Antibody substitutions against an FDX-ACB domain

The target was an FDX-ACB domain-containing protein from the Bacteroidota/Chlorobiota group: MSDTILSLSDTLNHRTVFKPFSNFPPVLRDLSILVDSSLKQGDIMDTILSVNTGKLLKKVSLYDIYEPKNEGSKKSYTYSLEYRADDRTLTNEEINKLQDKIVAELQKKLKAELRK

The starting binder was an antibody Fv: VH: EVKLQQSGAELARPGTSVKLSCKASGYSATNLNIQWIKQRPGQGLEWIGAVISATDTTRFSQKFKGKATLTADKSSSTAYMQLSSLSSEDSAVYFCARLPPPQAAFQPRGLGYWGQGTSVTVSA VL: DIVMTQSQKFMSTSIGDRVSITCKASQNINNYLAWYQQKPGQSPKLLIYSASSRYTGVPDRFIGSESGTDFTLTISNMQSEDLADYFCQQSYIRLLAFGAGTKLELK

The two are predicted to dock like this:
Amino acid sequence: MSDTILSLSDTLNHRTVFKPFSNFPPVLRDLSILVDSSLKQGDIMDTILSVNTGKLLKKVSLYDIYEPKNEGSKKSYTYSLEYRADDRTLTNEEINKLQDKIVAELQKKLKAELRK
Amino acid sequence: EVKLQQSGAELARPGTSVKLSCKASGYSATNLNIQWIKQRPGQGLEWIGAVISATDTTRFSQKFKGKATLTADKSSSTAYMQLSSLSSEDSAVYFCARLPPPQAAFQPRGLGYWGQGTSVTVSA
Amino acid sequence: DIVMTQSQKFMSTSIGDRVSITCKASQNINNYLAWYQQKPGQSPKLLIYSASSRYTGVPDRFIGSESGTDFTLTISNMQSEDLADYFCQQSYIRLLAFGAGTKLELK
Repeated sequence: MSDTILSLSDTLNHRTVFKPFSNFPPVLRDLSILVDSSLKQGDIMDTILSVNTGKLLKKVSLYDIYEPKNEGSKKSYTYSLEYRADDRTLTNEEINKLQDKIVAELQKKLKAELRK
Repeated sequence: EVKLQQSGAELARPGTSVKLSCKASGYSATNLNIQWIKQRPGQGLEWIGAVISATDTTRFSQKFKGKATLTADKSSSTAYMQLSSLSSEDSAVYFCARLPPPQAAFQPRGLGYWGQGTSVTVSA
Repeated sequence: DIVMTQSQKFMSTSIGDRVSITCKASQNINNYLAWYQQKPGQSPKLLIYSASSRYTGVPDRFIGSESGTDFTLTISNMQSEDLADYFCQQSYIRLLAFGAGTKLELK
């Protein structure tokens, strides 16, 4: 296990740059995925961050890891994803499409599953 | 299935320390994520902090920084909380708790599993 | 830090009544709000998560709702076993916080 997993938000904010505050609130969504336990958290994070969200995904934080006792060698990772637009209030439909896009990339690159 | 078993009651003198344990079973020990909660007699619930063994991280309520130390032992599936410099204000029941498993892409963000509580009594 | 305020410390009620317990968050927490029931000498039990979703085994009479930063737990047909303390809790950020609690008592 890597102690650097919880510092991903620091990676996203490696340099402090003044940014104007958005007039529009951030929206948080959870994303839970089941992957082979041999996968490193960094590979999962890299895959999430590789998805083009039009800069709407602002922060990704690991929230919990659950390892089912009898589901083979798999782990469930839960991330909290923070979305924000600078020019509008995001709709649930927009965010759902972005979440689907991220899940699809995780399934494609890492053989991720959704927990049943 | 998931069970959290806490250590027995503690009777301690002011100024000393106690170490409480919370043993998890029913899921893999490598992924402890244990919340600790204080409840004084007749009072409400206070969140103390959390230990996440998978990432070796801890978080604390500001009130409990310097009072509580949280650790975990993956090999024994046990989380620990040490309370230092005990005073009568530390007399309470202390609970450990954990999130339930996620459902599909969603994580129920409530504490579904609770230990039975450990009573700590601090008296001269 | 996020503060959760339960302004009603005590509520008197009768069996069969509709009772509503309120909780206010100091900022937007989306729907990351949970409700717990606690009886004397027992550990808290999770009732509601995500503001309105009932946890496993929770009777239908327990109804969670939200409006902005205001959250409500409603018991639609109060039973004697519902006499307990009730706590709200936010999980929007990893620094968790509970409300001070509301004790439900017989009138």

H: and L: mark heavy- and light-chain residues, numbered sequentially along each chain, and unprefixed residues are the target's. The site lay mostly on strands, where acidic D30 and D64 sat among L28, Y63, I65 and Y66, with E67 and R115 in nearby loops. All structures and outcomes here were computed, and none was measured. Each variant was compared with the reference, the best design up to that point.

1. We begin with H:T30R+H:S53R+H:A104L, one substitution in each heavy-chain CDR. H:T30 had grazed E67, H:S53 had no steady partner, and H:A104 had shared a backbone hydrogen bond with R115. The variant's predicted affinity sank far below the reference's. No reliable pose emerged; the larger side chains may have crowded the interface, but none could be singled out.

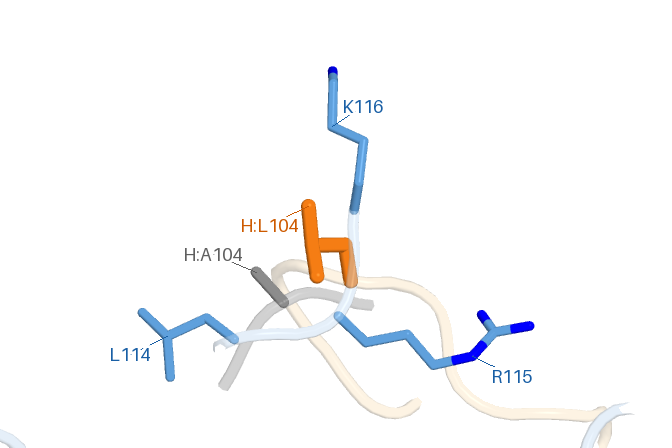
H:A104L is overlaid on the earlier pose near L114, R115 and K116, with the old side chain gray, the new one orange and target residues blue. Each close-up shows one of several predicted models, with close polar atoms joined by dashes; the text counts only contacts that most of the models share.

2. Next came H:N33D+L:Y92R+L:R94Y. H:N33, in CDR-H1, had hydrogen-bonded to D64, while in CDR-L3, L:Y92 had rested on L28 and L:R94 on Y63. Carrying these substitutions, the binder was predicted to be far weaker. It could not be placed with confidence, and putting a carboxylate beside D64 was one plausible cause.

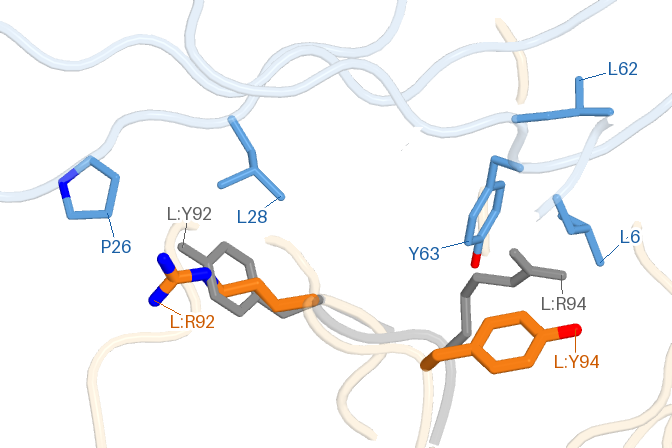
L:R94Y and L:Y92R are overlaid on the earlier pose near L28, L62 and Y63.

3. H:D56Q swapped an acid for a neutral amide at a CDR-H2 position with no lasting target contact. The computed outcome was a gain in binding, and this became the reference. The glutamine found no steady partner either, so the contacts did not explain the gain.

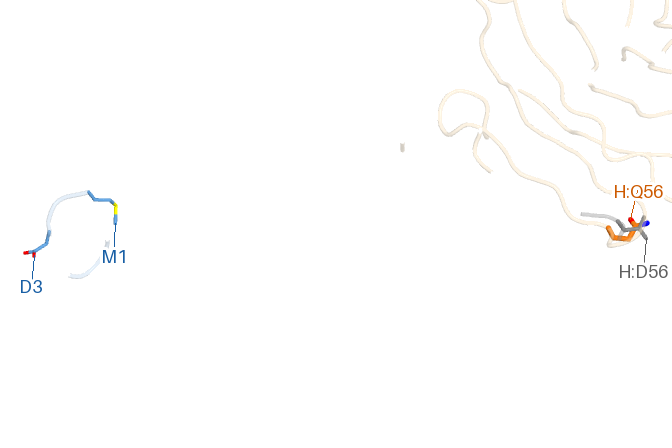
H:D56Q is shown with M1 and D3.

4. L:R94S shortened an arginine that lay against Y63 and, in this reference, hydrogen-bonded to the L62 backbone. The variant's modelled affinity fell below the reference's. Serine kept neither contact, presumably because it could not reach that far.

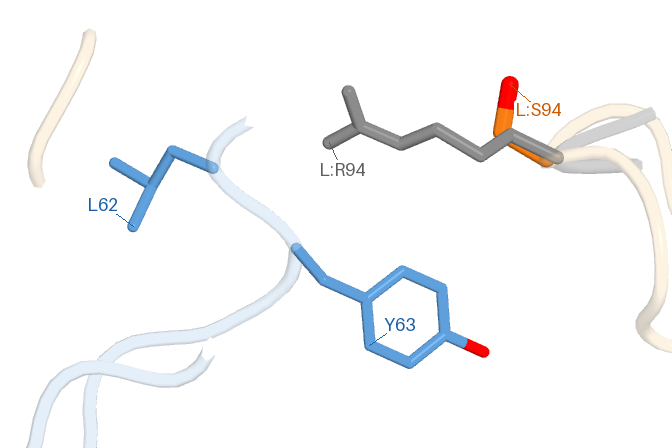
L:R94S is shown with L62 and Y63.

5. Now take H:S28D+H:R98N+L:Y32I. H:S28, in CDR-H1, had hydrogen-bonded to E67. H:R98, in CDR-H3, had a salt bridge to D64 and a hydrogen bond to the I65 backbone, and L:Y32, in CDR-L1, had touched L28 and bonded to its backbone. With these three, the binder was expected to be weaker. H:D28 found new partners in Y66, K69 and R115, but H:N98 held nothing, L:I32 kept only the packing, and H:Q107 lost its hydrogen bond to T78. The losses, perhaps especially at D64, apparently outweighed the gains.

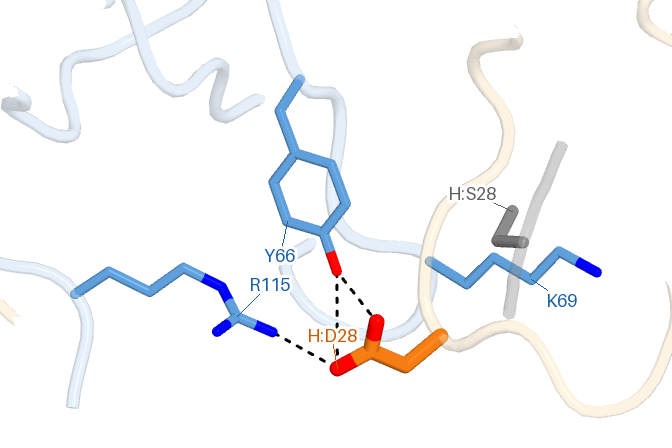
H:S28D is shown with Y66, K69 and R115, the old binder overlaid on the new pose.

6. H:T55S+H:P101I+L:R94W altered three loops. H:T55 had brushed L62, H:P101 had sat against Y66 and R115, and L:R94 had engaged L62 and Y63. The predicted outcome was a large loss of binding, with no trustworthy pose. Removing proline may have loosened CDR-H3, or tryptophan may have fitted poorly where a flexible cation had been.

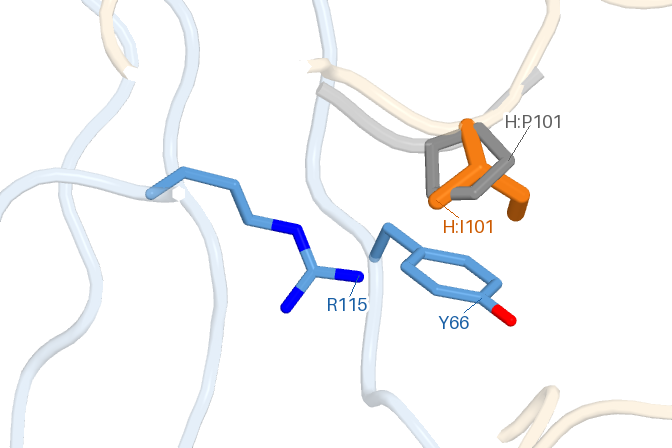
H:P101I is shown with Y66 and R115.

7. L:Y32D+L:R94V replaced two residues that hydrogen-bonded to the target backbone, at L28 and L62 respectively. This variant's computed affinity dropped far below the reference's, and its placement was uncertain. Aspartate may have been repelled by nearby D30, and valine had neither arginine's reach nor its charge.

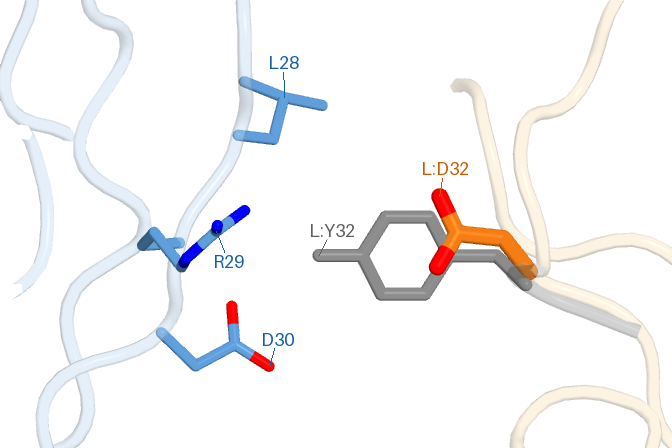
L:Y32D is overlaid on the earlier pose near L28, R29 and D30.

8. H:N31F+H:L99H introduced two rings, where H:N31 had touched I65 and H:L99 had touched Y63 and D64. Carrying the pair, the binder was modelled as weaker. H:F31 spread across I65, E67 and K75, while H:H99 kept only Y63. The hydrogen bonds from H:N33 to D64 and from H:R98 to the I65 backbone disappeared, suggesting that added bulk had disturbed the polar network.

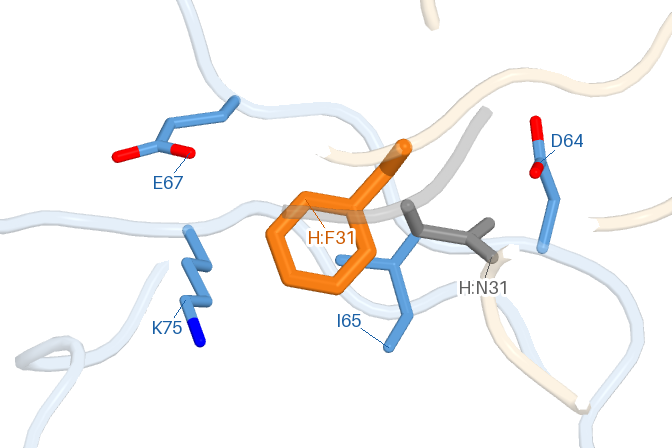
H:N31F is shown with D64, I65, E67 and K75.

9. H:A104G+L:R94K changed the CDR-H3 alanine that bonded to the R115 backbone, along with the arginine at L62 and Y63. The predicted outcome was a gain in binding, and both substitutions joined the reference. Glycine kept its backbone bond, and lysine kept the bond to L62 but left Y63. No new contact explained the result; a more flexible loop or a slimmer cation may have eased the fit.

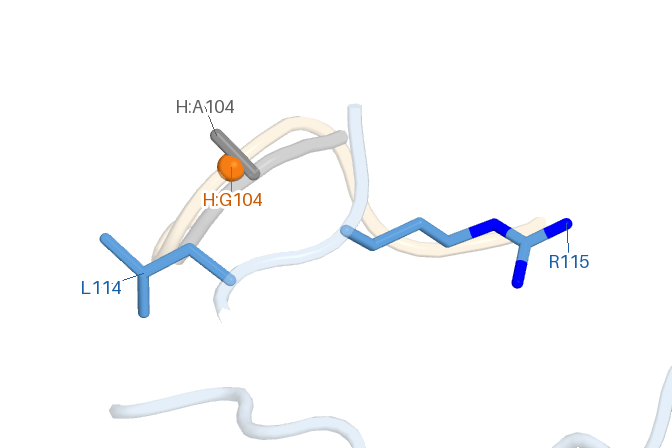
H:A104G is shown with L114 and R115.

10. Then came H:R98K+H:G104S+L:Y32G. H:R98 had held D64 and the I65 backbone, H:G104 had bonded to R115, and L:Y32 had leaned on L28. The variant's expected affinity sank far below the reference's, leaving no dependable pose. Lysine preserved the charge but perhaps not arginine's ability to bridge two partners, though the serine or the missing tyrosine ring could equally have mattered.

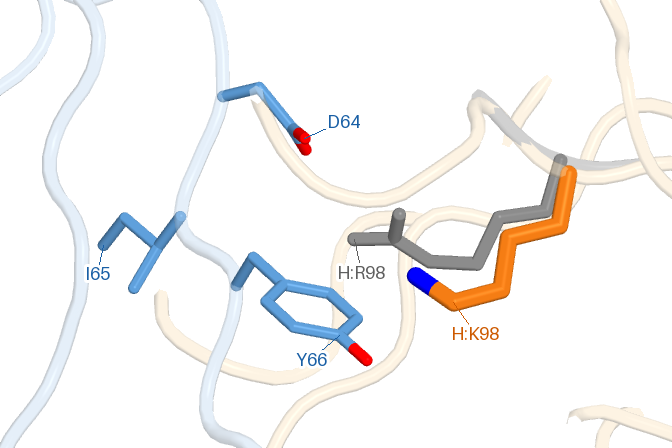
H:R98K is overlaid on the earlier pose near D64, I65 and Y66.

11. Consider H:I52N+H:A105V+H:Q107D. H:I52, in CDR-H2, had no regular contact; in CDR-H3, H:A105 had paired backbones with S32, and H:Q107 had touched Y63 and hydrogen-bonded to T78. Carrying these, the binder was predicted to be far stronger, and it became the reference. H:N52 hydrogen-bonded to the Y63 backbone, H:V105 kept S32 and added packing against L114, and H:D107 had no steady partner. H:F106 also gained L31 and the helix residue Q99, and H:R98 gained Y66, while some contacts lapsed, including the bond from H:G104 to R115. CDR-H3 seemed to have settled into better hydrophobic packing, but no single substitution could be credited.

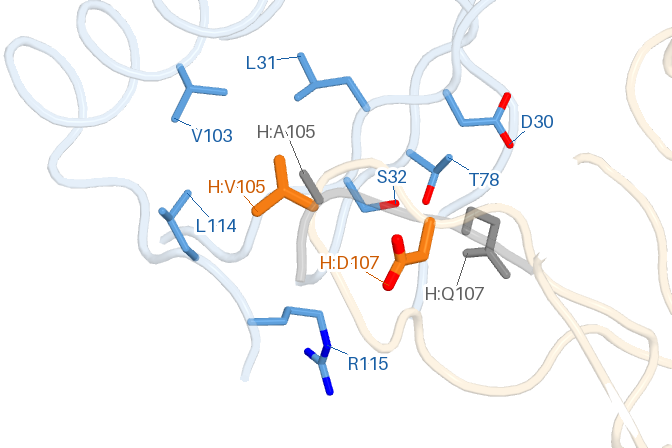
H:A105V and H:Q107D are shown with D30, S32, T78 and L114.

12. H:L99I+H:F106L+L:Y92R followed. H:L99 had touched Y63, H:F106 had nestled among L31, Q99 and V103, and L:Y92 had covered L28 and bonded to its backbone. The modelled outcome was a large loss of binding. H:I99 touched Y63 and D64, but H:L106 only skimmed D30, L:R92 lacked the hydrogen bond, and H:R109 switched its salt bridge from D64 to D30. Losing either aromatic side chain could have been responsible.

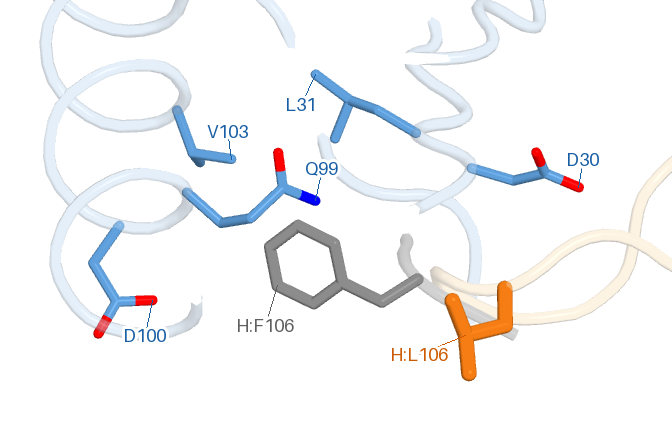
H:F106L is shown with D30, L31, Q99 and V103.

13. In H:S28Q+H:R98P+L:N30D, the old serine had bonded to E67, the arginine had engaged D64, I65 and Y66, and the CDR-L1 asparagine had just reached R29. The variant's predicted affinity fell far below the reference's. With no credible pose the cause stayed open, though proline could not have made the D64 salt bridge and may have distorted the base of CDR-H3.

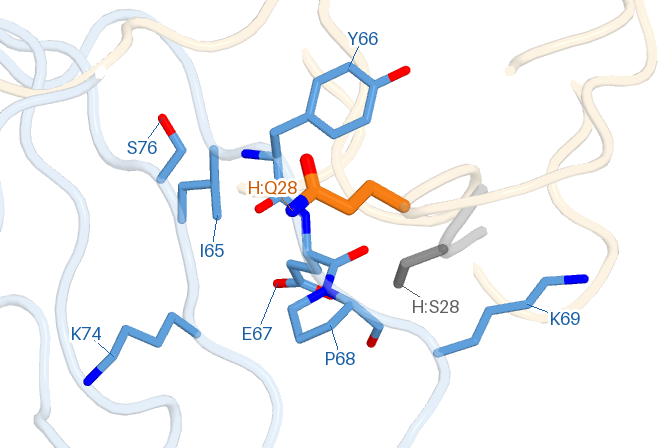
H:S28Q is overlaid on the earlier pose near Y66, E67 and K69.

14. H:G104F+L:Y92D replaced a glycine lightly touching S32 and R115, and the tyrosine on L28. With both, the binder was computed to be far weaker, and its pose was unresolved. There may have been no room for phenylalanine, and aspartate was probably a poor partner for hydrophobic L28.

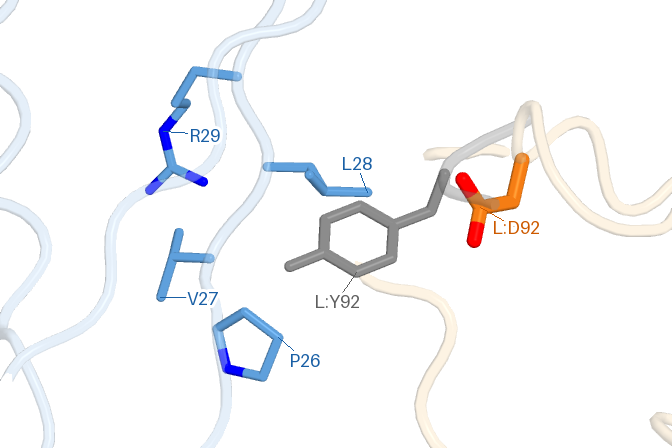
L:Y92D is shown with P26, V27, L28 and R29.

15. L:K94M replaced a lysine that by now formed a salt bridge with D30 and lay against Y63. The predicted outcome was a large loss of binding. Methionine kept Y63 but lost the salt bridge, and the pose shifted, parting H:V105 from the S32 backbone and H:F106 from L31. Since the two side chains are similar in size, the charge was probably what counted.

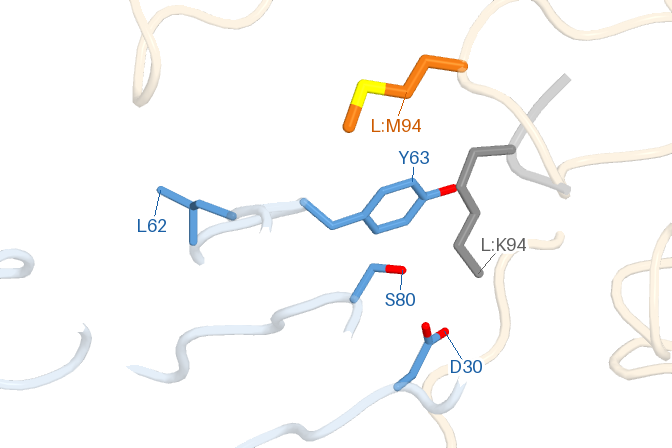
L:K94M is shown with D30, L62, Y63 and S80.

16. H:P102G+H:V105A+H:F106Y fell entirely within CDR-H3. H:P102 had touched S32 and S76, H:V105 had held S32 and L114, and H:F106 had met L31, Q99 and V103. The variant's modelled affinity sank far below the reference's. H:G102 made a backbone hydrogen bond to R115, but H:A105 lost its S32 pairing, H:Y106 had no stable contact, and H:D107 came close to the like-charged D30. A looser loop, reduced packing or a hydroxyl at a largely nonpolar patch could each have contributed.

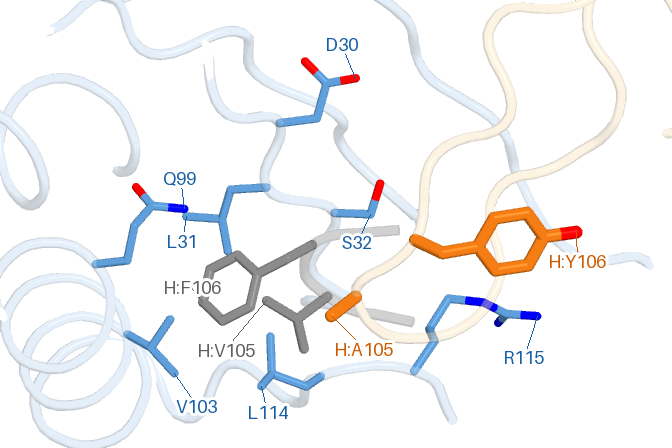
H:V105A and H:F106Y are shown with L31, S32, Q99, V103 and L114.

The best design was therefore variant 11, predicted to bind far better than the start. It carried H:I52N+H:D56Q+H:A104G+H:A105V+H:Q107D+L:R94K: VH: EVKLQQSGAELARPGTSVKLSCKASGYSATNLNIQWIKQRPGQGLEWIGAVNSATQTTRFSQKFKGKATLTADKSSSTAYMQLSSLSSEDSAVYFCARLPPPQGVFDPRGLGYWGQGTSVTVSA VL: DIVMTQSQKFMSTSIGDRVSITCKASQNINNYLAWYQQKPGQSPKLLIYSASSRYTGVPDRFIGSESGTDFTLTISNMQSEDLADYFCQQSYIKLLAFGAGTKLELK

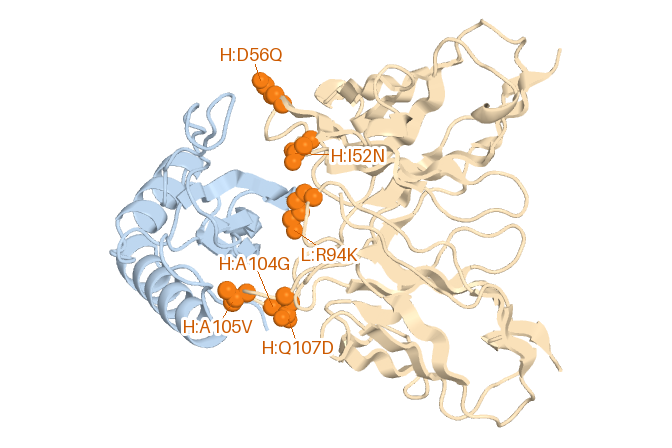
The final complex is shown with the target pale blue, the binder pale orange and the side chains that differ from the start as orange spheres.

So what did this target want? The predictions favored cations facing its two strand aspartates: arginines H:R98 and H:R109 at D64, and H-bonding, positively charged L:K94 at D30, the position best supported by single substitutions. They favored small polar side chains along the strand and its adjoining loop, with H:N31, H:N33 and H:N52 bonding to the stretch from Y63 to I65, and H:S28 and H:T30 to E67. In CDR-H3, the preferred design had prolines H:P101 and H:P102, a tiny H:G104, and hydrophobic H:V105 and H:F106, the former against L114 and the latter against L31 and the helix. Tyrosines L:Y32 and L:Y92 supplied both packing and hydrogen bonds at D30 and L28.

The predictions argued against removing the charge of L:K94. Less certainly, because these changes came in groups, they also disfavored replacing H:R98, H:F106 or either proline, putting bulk in place of H:N31 or H:G104, and placing acids at H:N33, L:Y32 or L:Y92.